Researcher: A leucine on the target is touched by two different helices of this minibinder. The target is a nuclear transport factor 2 family protein from Actinomycetospora, possibly a single domain of it.

Its sequence is: MSAAAGSVGGTTAAALEATVRGYMDACTAGDADGIAGFLSGNARHYFPPDMYDGPWKGARVIAQRWATAVRERGSSWTVDAIVVDEPRRQAVCEWTHHKGSLGVILRGAEWYEFDDDGLITEIRAYYASPQAPDHTRLELGGFDYAGRGYPYA

The starting binder is: SKEELIKLVEDAINLTQNKIISLAEDILVSDPDFSPDFIKKTYRKFQELGYANFQGDYEKMEEVKKEILELIAQ

Modelled complex:
Amino acid sequence: MSAAAGSVGGTTAAALEATVRGYMDACTAGDADGIAGFLSGNARHYFPPDMYDGPWKGARVIAQRWATAVRERGSSWTVDAIVVDEPRRQAVCEWTHHKGSLGVILRGAEWYEFDDDGLITEIRAYYASPQAPDHTRLELGGFDYAGRGYPYA
Amino acid sequence: SKEELIKLVEDAINLTQNKIISLAEDILVSDPDFSPDFIKKTYRKFQELGYANFQGDYEKMEEVKKEILELIAQ
Repeated sequence: MSAAAGSVGGTTAAALEATVRGYMDACTAGDADGIAGFLSGNARHYFPPDMYDGPWKGARVIAQRWATAVRERGSSWTVDAIVVDEPRRQAVCEWTHHKGSLGVILRGAEWYEFDDDGLITEIRAYYASPQAPDHTRLELGGFDYAGRGYPYA
Repeated sequence: SKEELIKLVEDAINLTQNKIISLAEDILVSDPDFSPDFIKKTYRKFQELGYANFQGDYEKMEEVKKEILELIAQ
């Protein structure tokens, strides 16, 4: 079975959401090949200034950096909320990143852009700020994560 | 290595908060001789150092630098 002329790829809202969740699951698994499979070859990952020697350029670089984070830092991620704008091929998720080896929980959001095939072409990560006094939880101030159903422990 | 951490402490005044923290993270997790307890305690102090630098609180930076050097010396 072939797609209709003018192609209908993996760019429906459901498909784009599945791609973000699959990408994050592959990151948590430390599966570099799996991670790269969600990304276009020239994908870029942006961070706040001076973080992680960013930006990371290329699907293989992104995949290897996150797989290393799992091996070395005990990293895992959850997608806590997501909004998809299908016409623009964009998504925004809220995430939690546990760095188990460092004893740190980070919260943030990131924008995703996708190509016509539904592969991620750009990720722009925004980290919660300001720092909590207990520097082990980098979270929004006064937000009830546990009561709102976010991962907490 | 501990030598790399000492160098970072010395250079911190000239770095951004994010750079201090990112470099500390890389040094701490890449050295097989560091115990999990040392990694967690020391990383937290580098977070404090970076935050003090961001705020321009150089008196606090000096206090935290001394604490880091004390941890390294243990």

Modeller: That is target Leu102. Binder helix 2 runs from the target loop around Asp50 to Arg73 and Lys99, while helix 3 lies along target Leu102, Val104 and His135. Every structure and outcome here is a computed prediction, not a measurement.

Researcher: How does binding shift, if at all, with binder replacements Lys19→His, Gln47→Tyr and Glu48→Asp?

Modeller: It is predicted to shift downward, with no reliable pose. Lys19 pairs with target Asp53, which a shorter, mostly neutral histidine may fail to do. Both other original residues contact target His135, so the cause is uncertain.

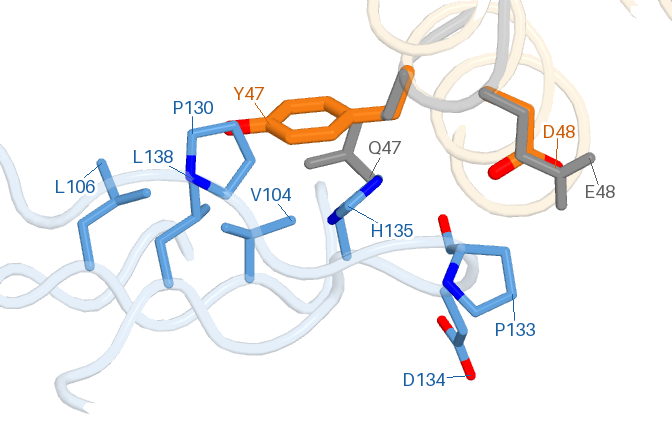
Gln47→Tyr and Glu48→Asp near target Asp134 and His135, with old side chains gray, new ones orange and target residues blue. Here and below, any dashes link polar atoms that lie close in one sampled model; only those that persist from model to model count as bonds in the text.

Researcher: What is the expected outcome of Lys19→Tyr, Ser22→Leu and Val29→His?

Modeller: Probably greatly diminished binding. The placement is uncertain, but tyrosine lacks the charge for target Asp53, and leucine cannot copy Ser22's hydrogen bond to the target Tyr52 backbone. Histidine also adds bulk beside target Glu72 and Arg73.

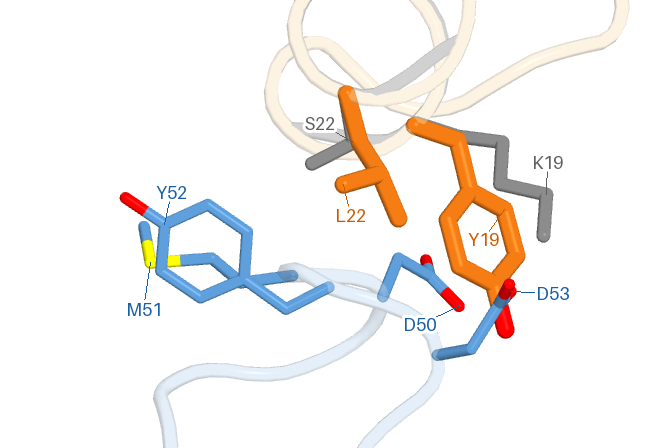
Lys19→Tyr and Ser22→Leu laid onto the earlier pose, beside target Asp50 to Asp53.

Researcher: Do Thr16→Ser and Ser22→Asn raise, lower or preserve binding?

Modeller: They raise predicted binding, and this candidate becomes the current lead. Ser16 keeps the hydrogen bond to target Asp50. Asn22 keeps the bond to target Tyr52 and also rests against it, which may help, though neither replacement is isolated.

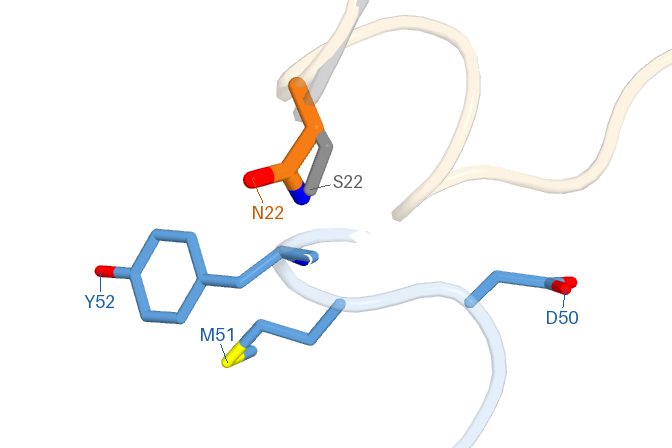
Ser22→Asn beside target Asp50, Met51 and Tyr52.

Researcher: Are Ser16→Lys and Glu25→Gln favourable or unfavourable?

Modeller: Strongly unfavourable in the prediction, with no dependable pose. Glu25 forms salt bridges with target Arg73 and Lys99, which neutral glutamine cannot make. Lysine may also be too long for Ser16's bond to target Asp50.

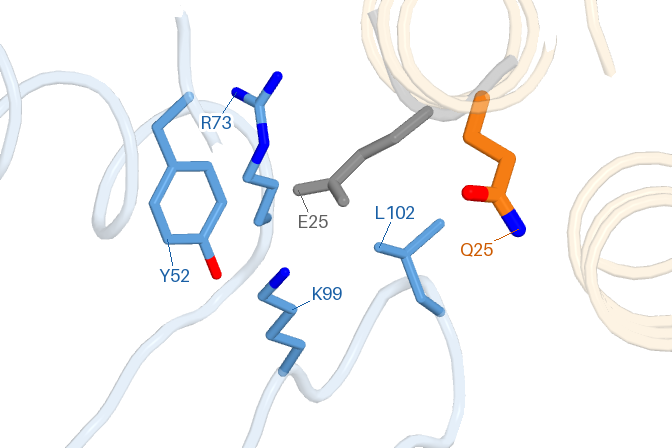
Glu25→Gln laid onto the earlier pose, near target Arg73, Lys99 and Leu102.

Researcher: How does binding shift with Arg44→His?

Modeller: No real shift is predicted, so the current lead stays. Histidine keeps arginine's contact with target Thr136 and adds a hydrogen bond to the target Leu102 backbone, while binder Val29 loses touch with that leucine.

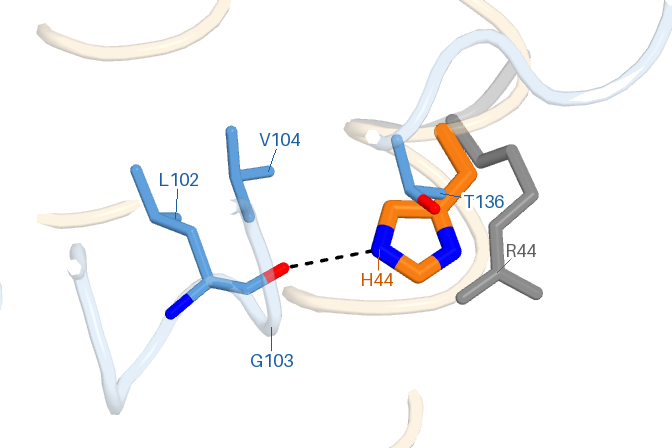
Arg44→His near target Leu102 and Thr136.

Researcher: What should we expect from Lys19→Val, Asn22→Ala and Glu25→Gln?

Modeller: Probably much weaker binding, without a trustworthy pose. This removes the charges facing target Asp53, Arg73 and Lys99 at binder positions 19 and 25, plus the amide bonding to target Tyr52. Any of these could matter.

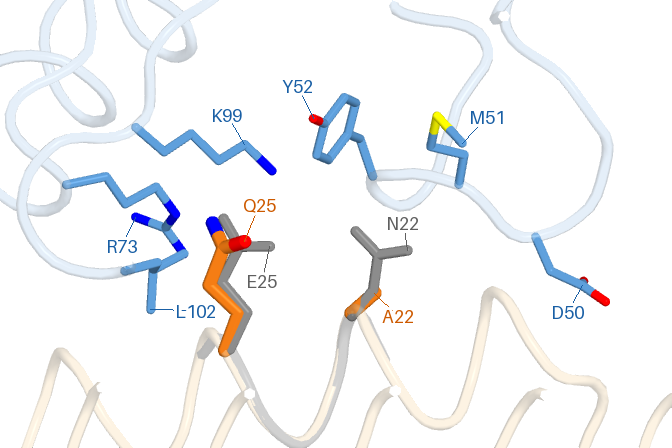
Glu25→Gln and Asn22→Ala laid onto the earlier pose, near target Tyr52, Arg73 and Lys99.

Researcher: Do Ile39→Val and Lys40→Ile raise, lower or preserve binding?

Modeller: They preserve it in the model and are not carried forward. Either residue at binder position 39 only grazes the target. Ile40 loses lysine's contact with target Ser101 but still meets Leu102, suggesting a hydrocarbon surface suffices there.

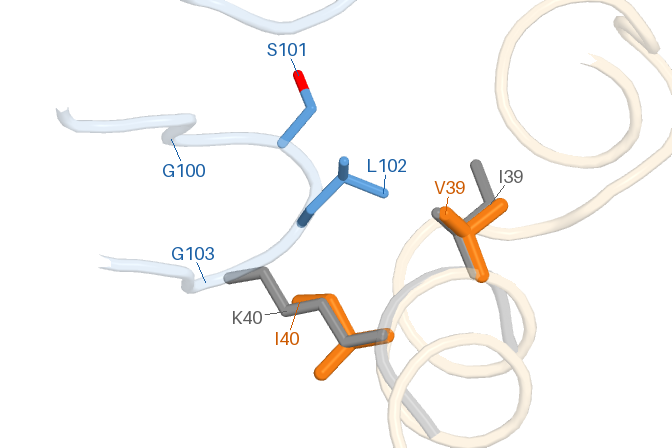
Lys40→Ile and Ile39→Val beside target Ser101 and Leu102.

Researcher: Is Glu25→Met favourable?

Modeller: It is predicted to be highly unfavourable, leaving the pose unresolved. Methionine could offer packing against target Leu102, but no charge for Arg73 and Lys99. With both glutamine-bearing candidates, this single replacement suggests the negative charge is important.

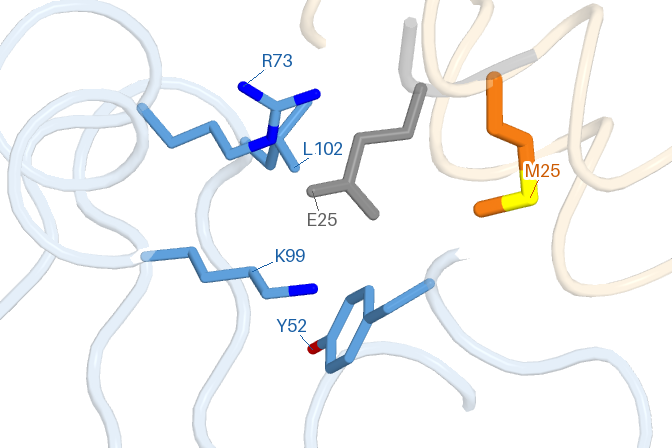
Glu25→Met laid onto the earlier pose, near target Arg73, Lys99 and Leu102.

Researcher: Which way does binding move with Ser16→Asn, Gln47→Ile and Tyr51→Asn?

Modeller: Downward, by prediction. Asn16 still bonds to target Asp50. Ile47 touches target His135 without glutamine's hydrogen bond, and Asn51 trades tyrosine's contacts with target Ala132 and His135 for Pro130. Binder Lys19's salt bridge and Asn22's hydrogen bond also vanish, so the damage may be spread out.

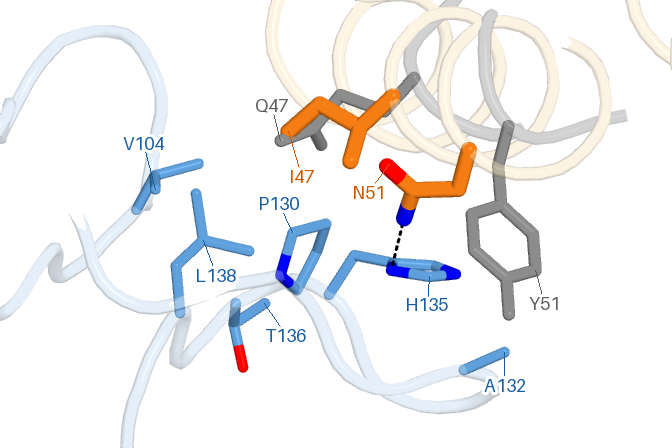
Gln47→Ile and Tyr51→Asn near target Pro130, Ala132 and His135.

Researcher: What is the expected outcome of Asn18→Trp and Gln47→Ser?

Modeller: Probably unchanged binding, leaving the current lead in place. Trp18 exchanges a hydrogen bond to the target Pro49 backbone for packing against target Met51 and Leu138. Ser47 touches target His135 without bonding to it. An unfavourable closeness between binder Asp26 and target Asp53 also disappears, so effects may cancel.

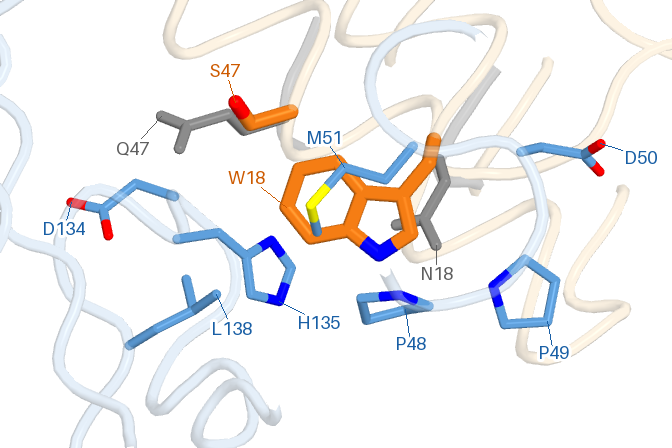
Asn18→Trp and Gln47→Ser near target Pro49, Met51, His135 and Leu138.

Researcher: Does Gln47→Leu raise, lower or preserve binding?

Modeller: It raises computed binding, giving a new current lead. Leucine gives up the hydrogen bond to target His135 but packs against both His135 and Thr136. A well-fitted nonpolar surface seems worth more than that bond.

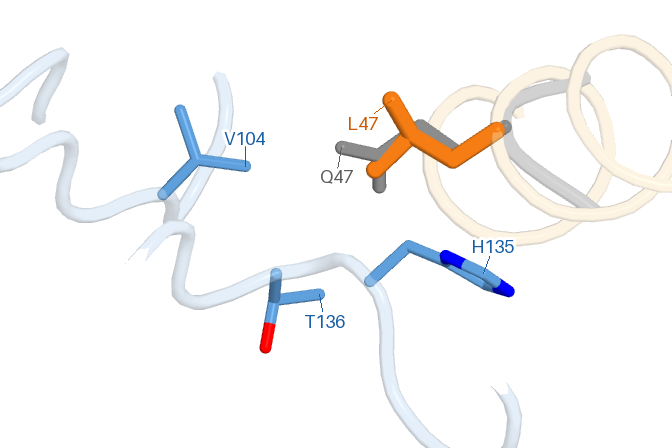
Gln47→Leu near target Val104, His135 and Thr136.

Researcher: Is Leu47→Phe favourable or unfavourable?

Modeller: Markedly unfavourable, the model says. The ring keeps target His135 but swaps Thr136 for Leu138. Binder Asn22 loses its hydrogen bond and Val29 leaves target Glu72, suggesting that the bulk displaces the binder.

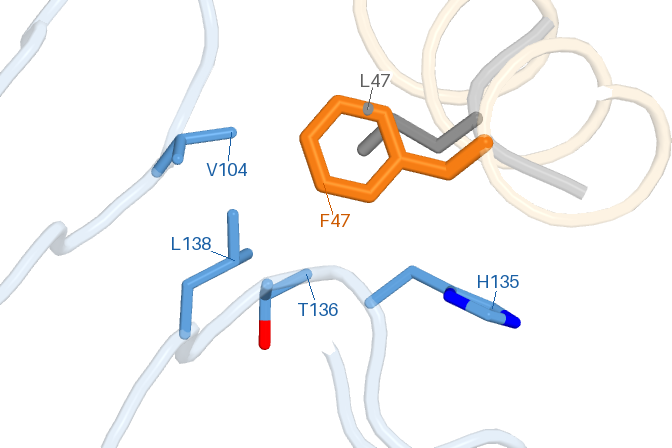
Leu47→Phe near target His135, Thr136 and Leu138.

Researcher: How does binding shift with Asn18→Trp alone?

Modeller: The predicted shift is downward. Tryptophan again reaches target Met51 and Leu138, which apparently does not repay asparagine's bond to Pro49 and contact with Asp50. The earlier neutral candidate also carried Ser47, so context may matter.

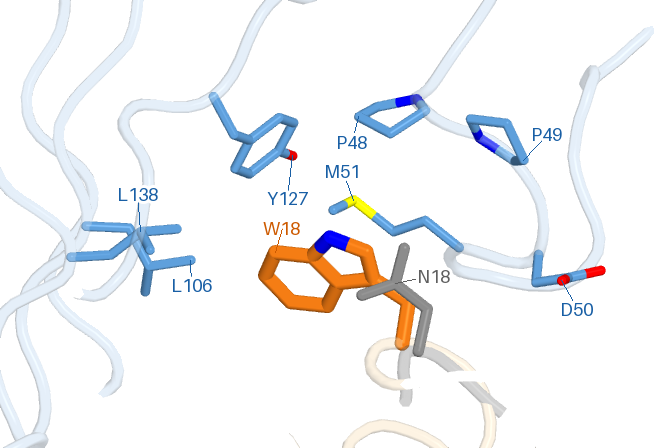
Asn18→Trp near target Pro49, Asp50, Met51 and Leu138.

Researcher: What do you expect from Arg44→His, Glu48→Ala and Leu69→Lys?

Modeller: Probably improved binding, making this the current lead. His44 trades the salt bridge that arginine now makes with target Asp134 for the bond to the Leu102 backbone. Ala48 largely withdraws from target His135, and binder position 69 has no lasting contact. Histidine alone was neutral earlier, so no single replacement earns the credit.

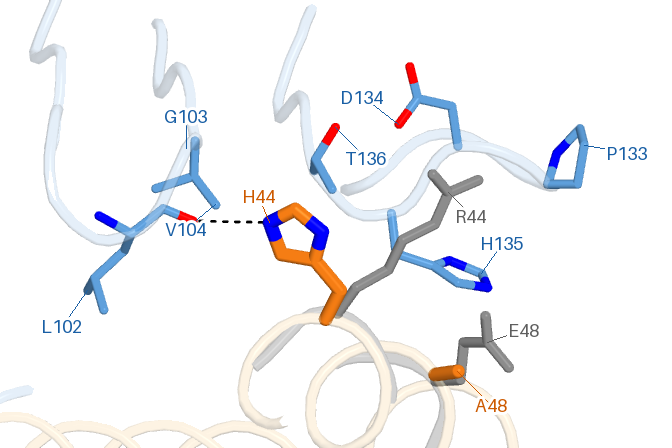
Arg44→His and Glu48→Ala near target Leu102, Asp134, His135 and Thr136.

Researcher: Do Val29→Phe, Leu47→Tyr and Ala48→Gln raise, lower or preserve binding?

Modeller: They sharply lower predicted binding. Phe29 adds contacts with target Ser101 and Leu102, and Gln48 only brushes His135. Tyr47 swaps target Thr136 for Leu138, as phenylalanine did, while binder Tyr51 leaves target Pro130 and His135. The ring at position 47 is a plausible cause, though not isolated here.

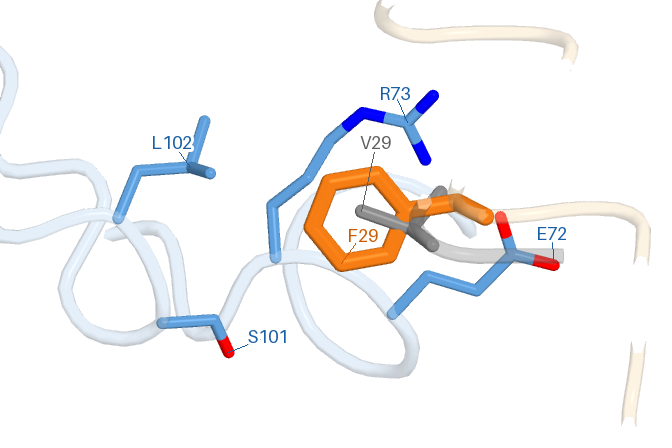
Val29→Phe near target Glu72, Arg73, Ser101 and Leu102.

Researcher: Are Ile21→Gln and Asp37→Glu favourable?

Modeller: They look neutral in the prediction and are not kept. Neither position holds a contact with the target, and a new bond from binder His44 to the target Gly103 backbone brings no evident benefit.

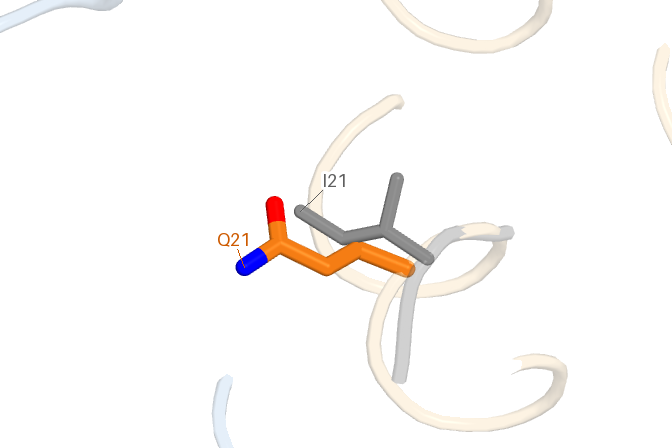
Ile21→Gln, with no target residue close enough to draw.

Researcher: How does binding shift with Lys41→Glu, Asn53→Lys and Phe54→Asn?

Modeller: It is predicted to shift upward, and this becomes the current lead. These helix 3 positions make no persistent target contact before or after, so contacts do not explain the gain.

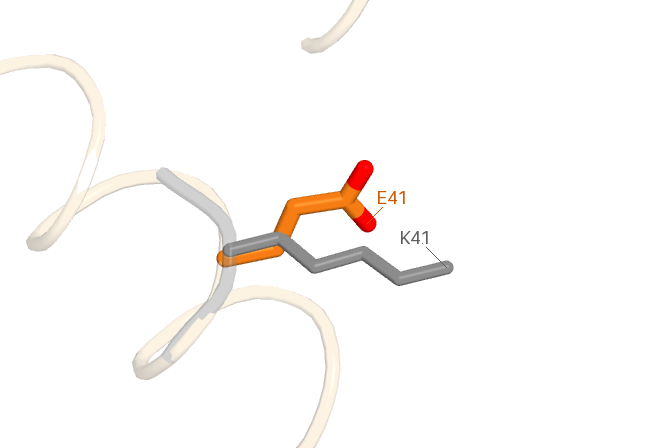
Lys41→Glu, with no target residue close enough to draw.

Researcher: What is the expected outcome of His44→Met?

Modeller: Probably far weaker binding. Methionine keeps target Thr136 but loses the bond to Leu102, while binder Leu47 and Tyr51 lose target Thr136 and Ala132, respectively. Arginine managed without that bond, so the position may more generally need a polar side chain.

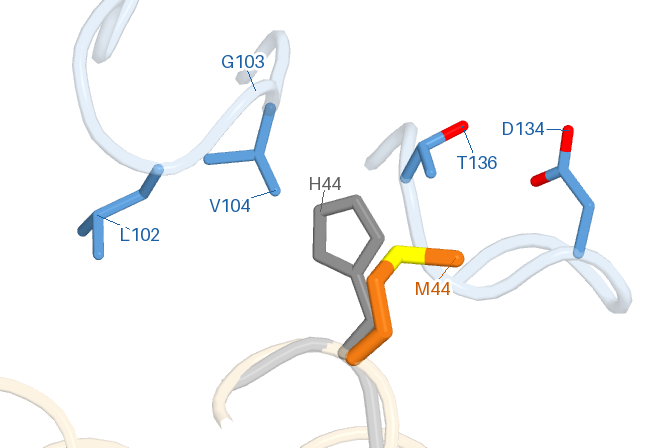
His44→Met near target Leu102, Asp134 and Thr136.

Researcher: Does Tyr43→Phe raise, lower or preserve binding?

Modeller: It preserves predicted binding, so the current lead stands. Both rings lie against target Leu102 and Val104, suggesting the hydroxyl is dispensable.

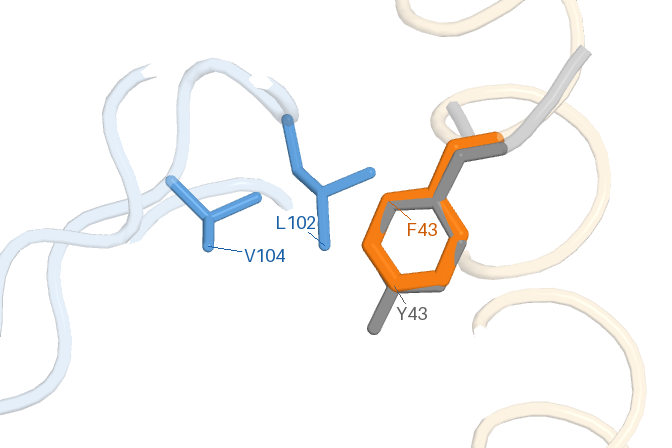
Tyr43→Phe beside target Leu102 and Val104.

Researcher: Which design is best overall?

Modeller: The current lead, predicted to bind far better than the start, with a confidently modelled interface. It carries Thr16→Ser, Ser22→Asn, Lys41→Glu, Arg44→His, Gln47→Leu, Glu48→Ala, Asn53→Lys, Phe54→Asn and Leu69→Lys.

Its sequence is: SKEELIKLVEDAINLSQNKIINLAEDILVSDPDFSPDFIKETYHKFLALGYAKNQGDYEKMEEVKKEIKELIAQ

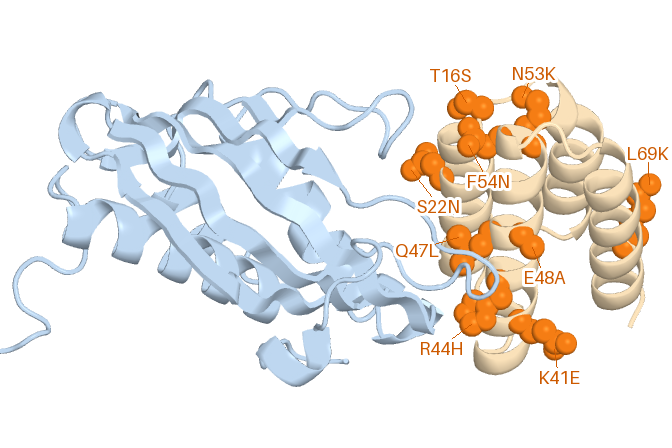
The final complex, with the target pale blue, the binder pale orange and side chains that differ from the start as orange spheres.

Researcher: What does this target want from a binder?

Modeller: Around helix 2, the predictions favour polar partners, most clearly binder Glu25 facing target Arg73 and Lys99. Binder Ser16, Asn18 and Asn22 supply hydrogen bonds to target Asp50, Pro49 and Tyr52, and binder Lys19 pairs with target Asp53, though the evidence for positions 16, 19 and 22 comes from combined replacements.

On helix 3, they favour fitted packing: an aromatic ring at binder position 43 against target Leu102 and Val104, polar histidine at 44, and leucine at 47 against target His135 and Thr136. Binder Tyr51 also covers target Pro130, Ala132 and His135. The predictions argue against neutralising Glu25, placing a ring at 47 or methionine at 44, and trading Asn18's hydrogen bond for bulk.